Client: A tryptophan on the target, tRNA-specific adenosine deaminase, sits amid a cluster of my minibinder's side chains.

The target sequence: MENLFTDEYFMRIAFNEAVTAFERDEIPVGAVIVCNNKIIAKAHNLTETLTDVTAHAEMQAITSAANYLGGKYLQDCTLYVTLEPCVMCGGALYWSQISKVVYGASDEKRGFKAKIGELHPKTEIVSGIMEEKCGQLMKEFFQRKR

The starting binder: DRRFEMSEEDRAFARRQFRAMKNGEQPESLANLGRKKFLIMAFVGYAVLAKMSEEEFDRLLDEVEEALQ

Here is the predicted structure of the unmutated complex.
């Protein structure tokens, strides 16, 4: 039997977090951290709610996962996030020693690829999972604000 | 208002972590750092990935403090 816990399965859960952010009038970015096929953290953007430009989905997910694991590094964990991480979050991911990062939509202006090209060489990166849905949600959010 | 202000102690911590990570030494633990130190570690990680010099890292810390006022 094939593995039923695919990258698309976990990205859909991150996408549901992004929808929650959208409903809260937050930038619709969602994230989950998975360890041994178990979701140990879920988060979404809270920059408006907390009045904190650093309250990105990834930053909160990493903090929550680290606390769940008692401060251990995230070597056996995967991040699923609906938008390409920025350089701040990329740096946090590097520090965390996370083994895999999966993201949905690219962010050509603020994403890590434009500024640093890669993360840790041992971190597997998968892009484009649910790319169209993740991108459309971002477009809808900013179109409605205008 | 969650302003991000760096004391001399914060900068010493940041520089120590930057040097440690560049040299392949064990970095600060992920647990219980508080917001300021967690953000510092995120930018340390970025600086290492970007292969910054110590002078470039010091300028990054200034830029981050200014941007997160």
């Amino acid at each position: 039997m094939e593995n039923l816990f695919t990258d698309e399965y976990f990205m859909r859960i991150a996408f549901n977090e992004a929808v929650t952010a959208f409903e809260r009038d937050e930038i619709p970015v969602g994230a989950v951290i998975v360890c041994n096929n178990k979701i140990i953290a879920k988060a979404h953007n809270l920059t408006e709610t907390l009045t904190d430009v650093t309250a990105h989905a990834e930053m909160q997910a990493i903090t929550s996962a680290a606390n769940y694991l008692g401060g251990k590094y995230l070597q056996d964990c995967t991040l699923y996030v609906t938008l390409e991480p920025c350089v701040m979050c990329g740096g946090a991911l590097y520090w965390s020693q996370i083994s895999k990062v999966v993201y949905g939509a690219s962010d050509e202006k603020r994403g890590f690829k434009a500024k640093i090209g890669e993360l840790h060489p041992k971190t597997e990166i998968v892009s484009g999972i649910m790319e169209e849905k993740c991108g459309q949600l971002m477009k809808e959010f900013f179109q409605r604000k205008r | 208002d969650r302003r991000f202000e760096m004391s001399e102690e914060d900068r010493a911590f940041a520089r120590r972590q930057f040097r440690a990570m560049k040299n392949g030494e064990q970095p600060e633990s992920l647990a219980n750092l508080g917001r300021k130190k967690f953000l510092i570690m995120a930018f340390v990680g970025y600086a290492v990935l970007a292969k910054m010099s110590e002078e470039e890292f010091d300028r990054l810390l200034d830029e981050v403090e200014e941007a997160l006022q």

What surrounds it?

Consultant: That is target Trp95, touched by the binder's first helix, second helix and the loop between them. None of these binders has been made or assayed, so structures and binding effects alike are predictions.

Client: Binder Ala42, in the second helix, touches target Met88 and Ala92. Does Ala42 to Val give better predicted affinity?

Consultant: No, poorer predicted affinity. The mutant has no reliable placement on the target, perhaps because a branched side chain needs more room than alanine's methyl group.

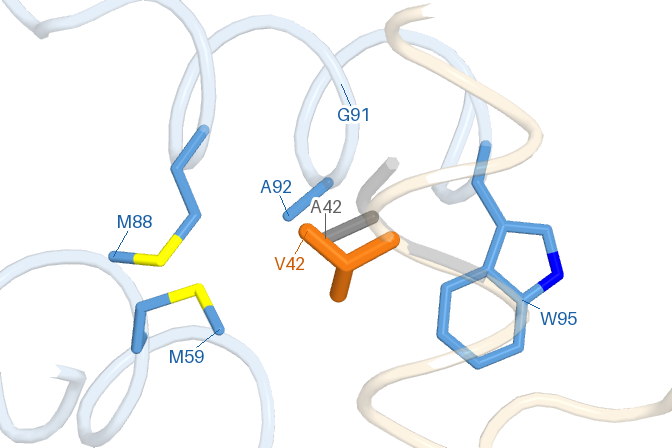
Binder Ala42 to Val, with the old side chain gray, the new one orange, and target residues including Met88 and Ala92 blue. Here and below, any dashes link polar atoms that lie close in one sampled model; the description keeps to bonds found in a majority of the models.

Client: Binder Phe38, in the same helix, rests against target Met59, Ile62 and Trp95. Is binding lost with Phe38 to Leu?

Consultant: Yes, predicted binding declines sharply, and no dependable pose emerges. Leucine is also hydrophobic, but probably cannot fill the space the ring occupies.

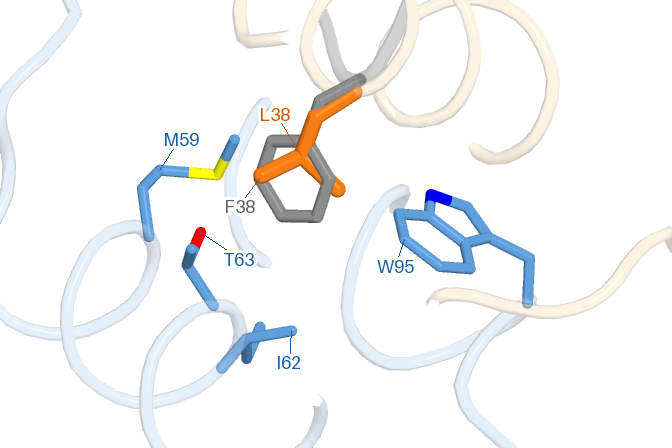
Binder Phe38 to Leu, beside target Met59, Ile62 and Trp95.

Client: In the binder's loops, Arg2 forms a salt bridge with target Asp52, and Leu30 touches target Ala66, Tyr73, Trp95 and Ser96. Do Arg2 to Glu and Leu30 to Phe together make it stick better?

Consultant: No, they make modelled binding worse. Glu2 has no stable partner, Phe30 meets target Ala66, Lys72, Tyr73, Leu74 and Trp95, and binder Arg35 gains a hydrogen bond to target Thr54. Trading a salt bridge for like charges could be the cost, but the replacements are not separated.

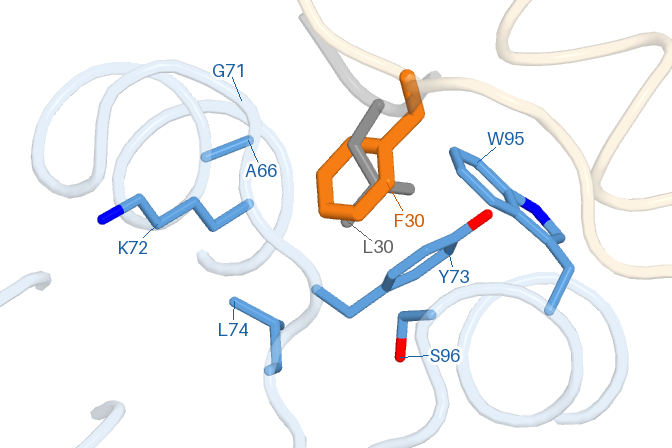
Binder Leu30 to Phe, beside target Ala66, Tyr73, Leu74 and Trp95.

Client: Binder Leu49, in the second helix, contacts target Tyr94, Ile116 and Leu119. Will the target be bound less tightly after Leu49 to Val?

Consultant: Yes, far less tightly, by prediction. The pose is uncertain, but the shorter valine may fail to reach that hydrophobic patch, and it suits helices less well.

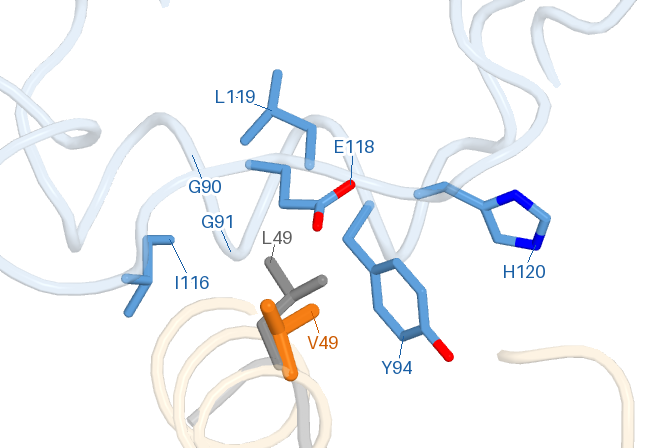
Binder Leu49 to Val, laid onto the earlier pose, beside target Tyr94, Ile116 and Leu119.

Client: Back at binder Ala42, against target Met88 and Ala92, would binding be better or worse after Ala42 to Tyr?

Consultant: Much worse, the prediction says, with no convincing placement. As with valine, crowding is the likely reason.

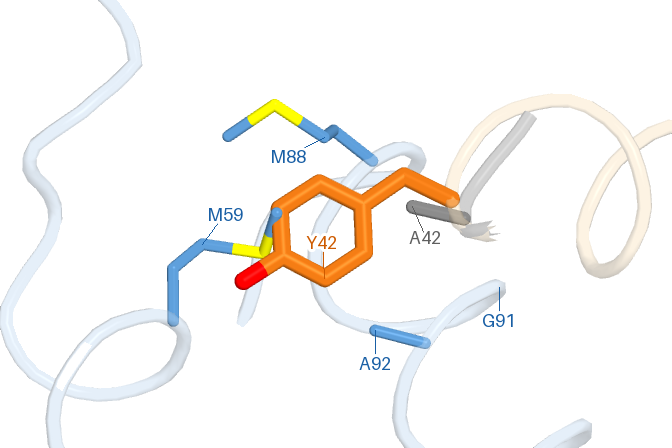
Binder Ala42 to Tyr, laid onto the earlier pose, beside target Met88 and Ala92.

Client: Binder Val48, further along that helix, touches target Tyr94. Does Val48 to Phe, paired with Ala42 to Met, give better affinity?

Consultant: No, far poorer computed affinity, and the pose is unresolved. That fits a shortage of room at position 42, although Phe48 may contribute.

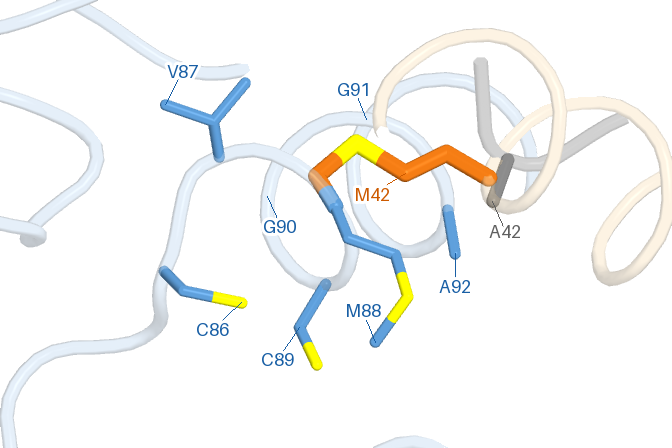
Binder Ala42 to Met, beside target Met88, Gly91 and Ala92.

Client: Is binding lost with binder Phe38 to His, which changes the ring facing target Met59, Ile62 and Trp95?

Consultant: Yes, predicted binding falls steeply, leaving no trustworthy pose. Histidine is smaller and more polar. Taken with leucine, it suggests this spot needs both bulk and hydrophobicity.

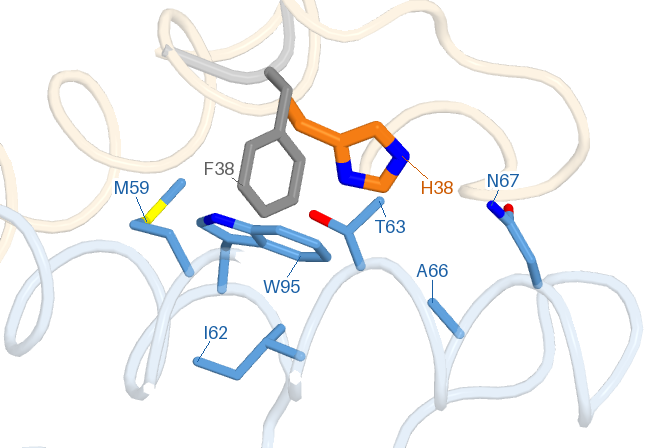
Binder Phe38 to His, beside target Met59, Ile62 and Trp95.

Client: Binder Met41, in the second helix, leans on target Trp95. Does Met41 to Trp make the binder stick better?

Consultant: No, it makes predicted binding worse. The new ring still touches Trp95, so the contacts don't explain the drop. Flexible methionine may simply fit more easily.

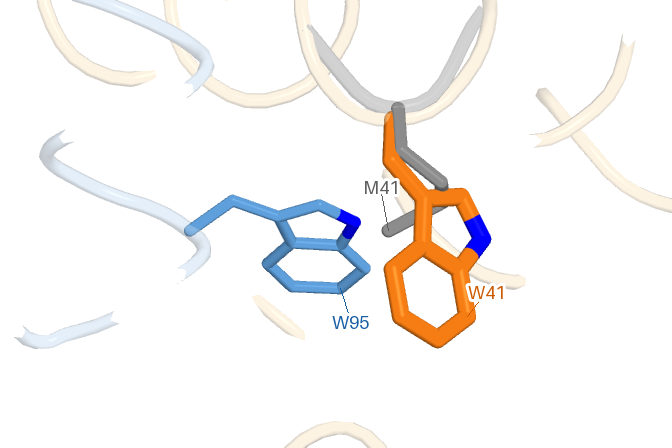
Binder Met41 to Trp, beside target Trp95.

Client: Nearby, binder Leu39 touches target Thr54. Will the target be held less tightly after Leu39 to His with Met41 to Ala?

Consultant: Yes, less tightly in the model, with no settled pose. Alanine may lose the reach to target Trp95, and histidine may pack poorly, but either could be responsible. The starting binder remains the best design so far.

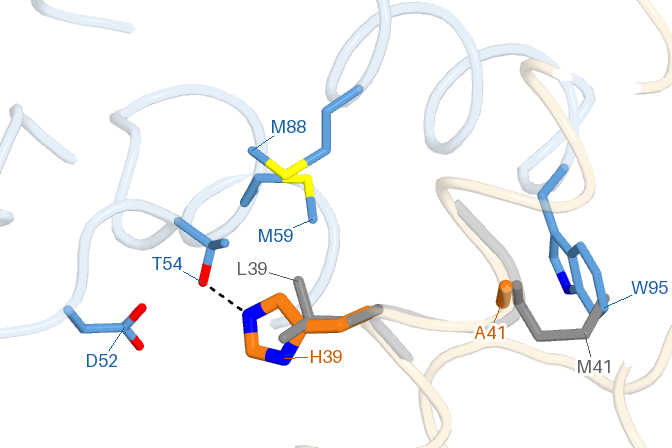
Binder Leu39 to His and Met41 to Ala, beside target Thr54 and Trp95.

Client: Binder Leu30 lies against target Ala66, Tyr73, Trp95 and Ser96, while binder loop residue Met52 has no lasting contact. Would binding be better or worse after Leu30 to Phe with Met52 to Ala?

Consultant: Better, as predicted here, and both replacements carry forward. Phe30 touches target Ile62, Ala66, Gly71, Leu74, Trp95 and Ser96. Ala52 has no steady partner, and binder Ala42 loses contact with target Met88. The larger ring plausibly fills this patch better, which would implicate Glu2 in the earlier pair, but no mutant isolates Phe30.

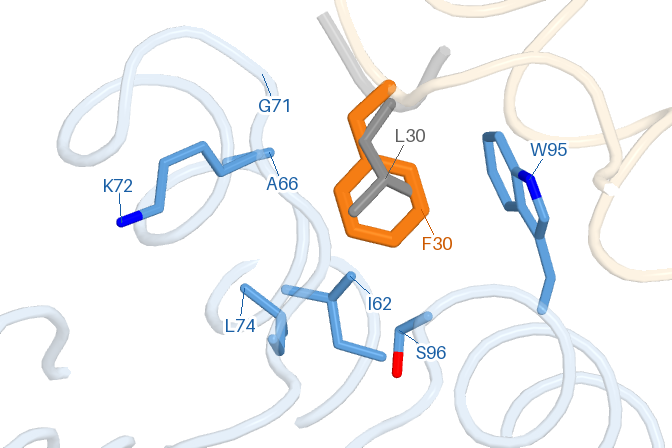
Binder Leu30 to Phe, beside target Ile62, Ala66, Leu74 and Trp95.

Client: Binder Arg3, in the opening loop, has no consistent target contact. Does Arg3 to Met give better affinity than the best design so far?

Consultant: No, far poorer predicted affinity, and the placement becomes unreliable. The contacts offer no explanation.

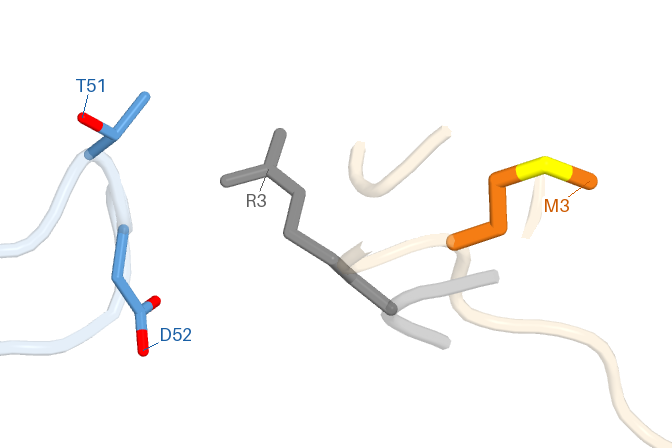
Binder Arg3 to Met, with target Thr51 and Asp52.

Client: Binder loop residue Gln26 now rests on target Tyr73. Is binding lost with Gln26 to Leu?

Consultant: No, predicted binding improves, and Leu26 is kept. It touches target Tyr73 and Gln97, although binder Glu28 loses its backbone hydrogen bond to target Trp95. A nonpolar side chain probably suits the tyrosine ring better than an amide does.

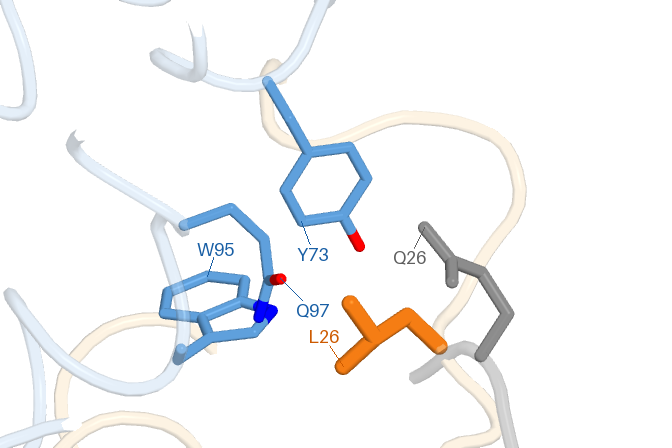
Binder Gln26 to Leu, beside target Tyr73, Trp95 and Gln97.

Client: Binder Tyr46, in the second helix, contacts target Val87 and Ile116. Does Tyr46 to Phe make the binder stick better?

Consultant: No, it makes computed binding worse. Both contacts remain, so the hydroxyl seems to contribute something they don't reveal.

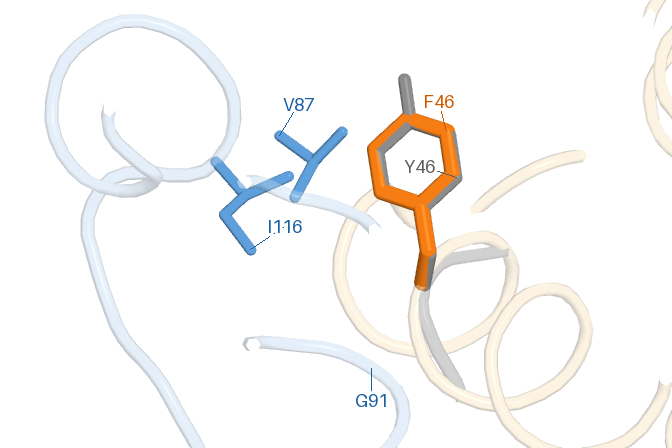
Binder Tyr46 to Phe, beside target Val87 and Ile116.

Client: At the same spot, will the target be bound less tightly after Tyr46 to Met?

Consultant: Yes, it is expected to be held less tightly. Methionine keeps target Val87 but loses Ile116. Together, these mutants suggest that tyrosine's whole shape matters, hydroxyl included.

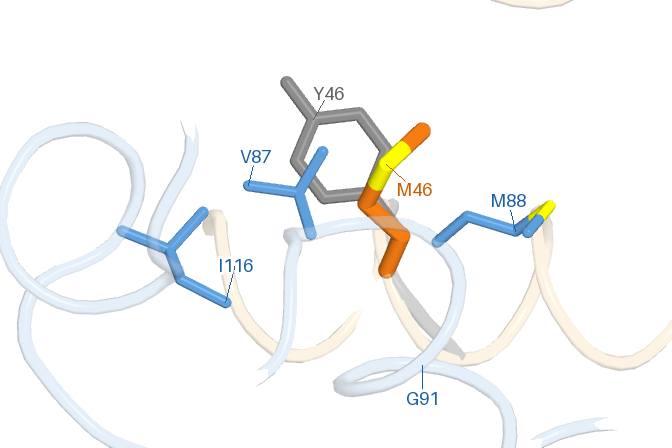
Binder Tyr46 to Met, beside target Val87, Met88 and Ile116.

Client: Binder Arg35, in the second helix, forms a salt bridge with target Asp52. Would binding be better or worse after Arg35 to Phe?

Consultant: Far worse, by prediction. The ring lies against Asp52 but cannot pair with its charge, and probably shields it from water without compensation.

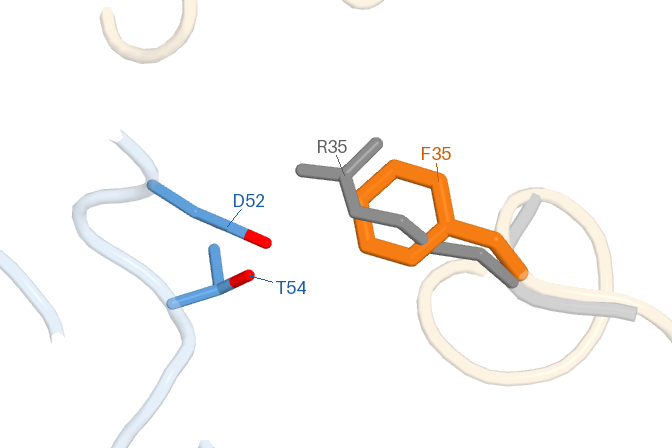
Binder Arg35 to Phe, beside target Asp52 and Thr54.

Client: Binder loop residue Ala31 only grazes target Ala66, Asn67 and Gly71. Does Ala31 to Gly give better affinity?

Consultant: Yes, better predicted affinity, so Gly31 is carried forward. It just brushes target Ala66 and Trp95, but binder Ser29 now meets target Gly71, and binder Arg2 hydrogen bonds to the backbone of target Leu50. Glycine's backbone freedom may let the loop settle more snugly.

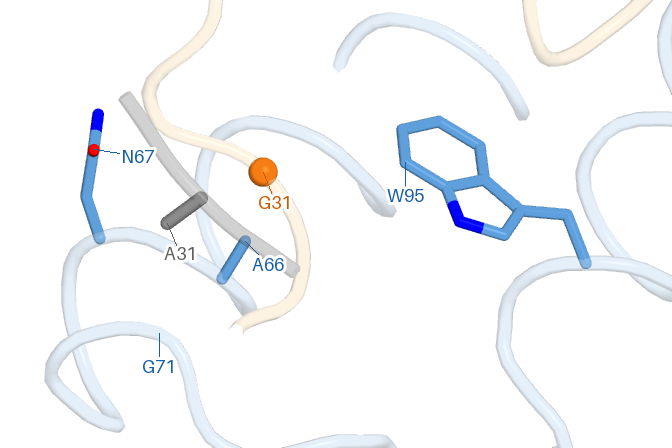
Binder Ala31 to Gly, beside target Ala66, Asn67, Gly71 and Trp95.

Client: Binder Phe38 still contacts target Met59, Ile62 and Trp95, and binder Tyr46 contacts target Val87 and Ile116. Is binding lost with Phe38 to His plus Tyr46 to Phe?

Consultant: Yes, modelled binding declines greatly, with no credible pose. Each replacement is unfavorable alone, histidine more so, making lost packing at position 38 the likelier main cause.

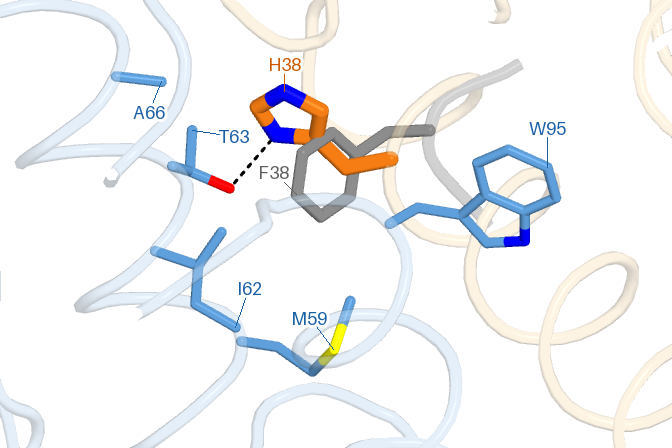
Binder Phe38 to His, beside target Met59, Ile62, Ala66 and Trp95.

Client: Binder Phe30 touches target Ile62, Ala66, Tyr73, Leu74, Trp95 and Ser96, and shares a backbone hydrogen bond with target Gly71. Binder Leu33, in the same loop, touches Trp95. Will the target be bound less tightly after Phe30 to Asp with Leu33 to Phe?

Consultant: Yes, far less tightly in the prediction. Asp30 makes no lasting contact, while Phe33 stays on Trp95. Binder Pro27 gains contact with that tryptophan, and binder Ser29 loses target Gly71. A small charged residue probably suits this largely hydrophobic patch poorly, though Phe33 may share the blame.

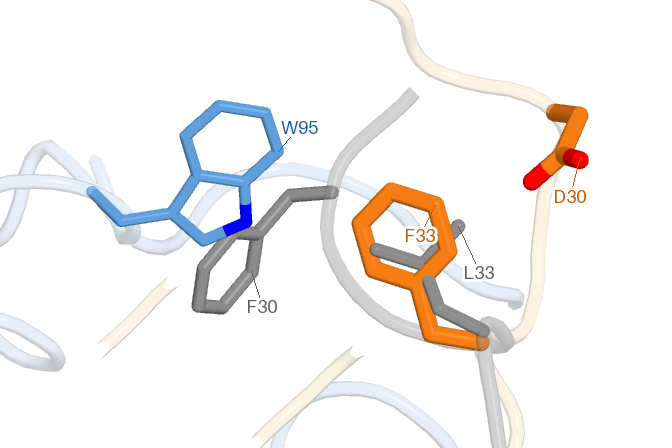
Binder Phe30 to Asp and Leu33 to Phe, with the old binder laid onto the new pose, beside target Trp95.

Client: Which design comes out best overall?

Consultant: The one carrying Gln26 to Leu, Leu30 to Phe, Ala31 to Gly and Met52 to Ala. It is predicted to bind far better than the start, with a confidently modelled interface.

Its sequence: DRRFEMSEEDRAFARRQFRAMKNGELPESFGNLGRKKFLIMAFVGYAVLAKASEEEFDRLLDEVEEALQ

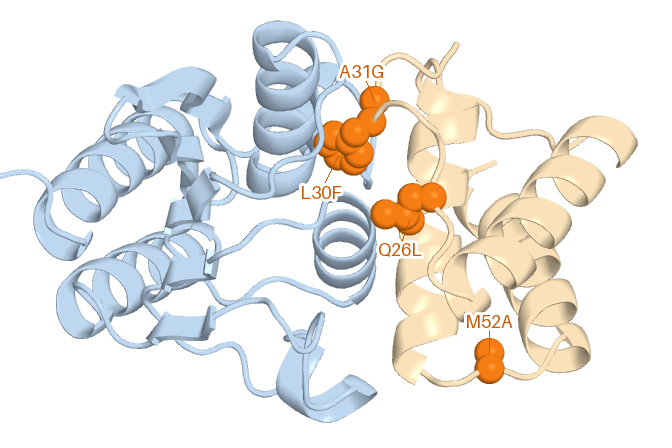
The whole final complex, with the target pale blue, the binder pale orange and the side chains that differ from the start as orange spheres.

Client: What does this target want from a binder?

Consultant: The predictions favor closely fitted hydrophobic side chains around target Trp95: large nonpolar rings at binder positions 38 and probably 30, and flexible methionine at 41. In the binder's loop, they favor leucine at 26 against target Tyr73, and glycine at 31. Along its second helix, they favor positive Arg35 opposite target Asp52, small Ala42, Tyr46 against target Val87 and Ile116, and Leu49 reaching target Tyr94, Ile116 and Leu119.

On the binder, they argue against enlarging Ala42 or Met41, shrinking Phe38 or Leu49, removing Tyr46's hydroxyl or Arg35's charge and, less certainly, putting acids at 2 or 30. They also favor keeping Arg3, so a residue without steady target contact is not necessarily free to change.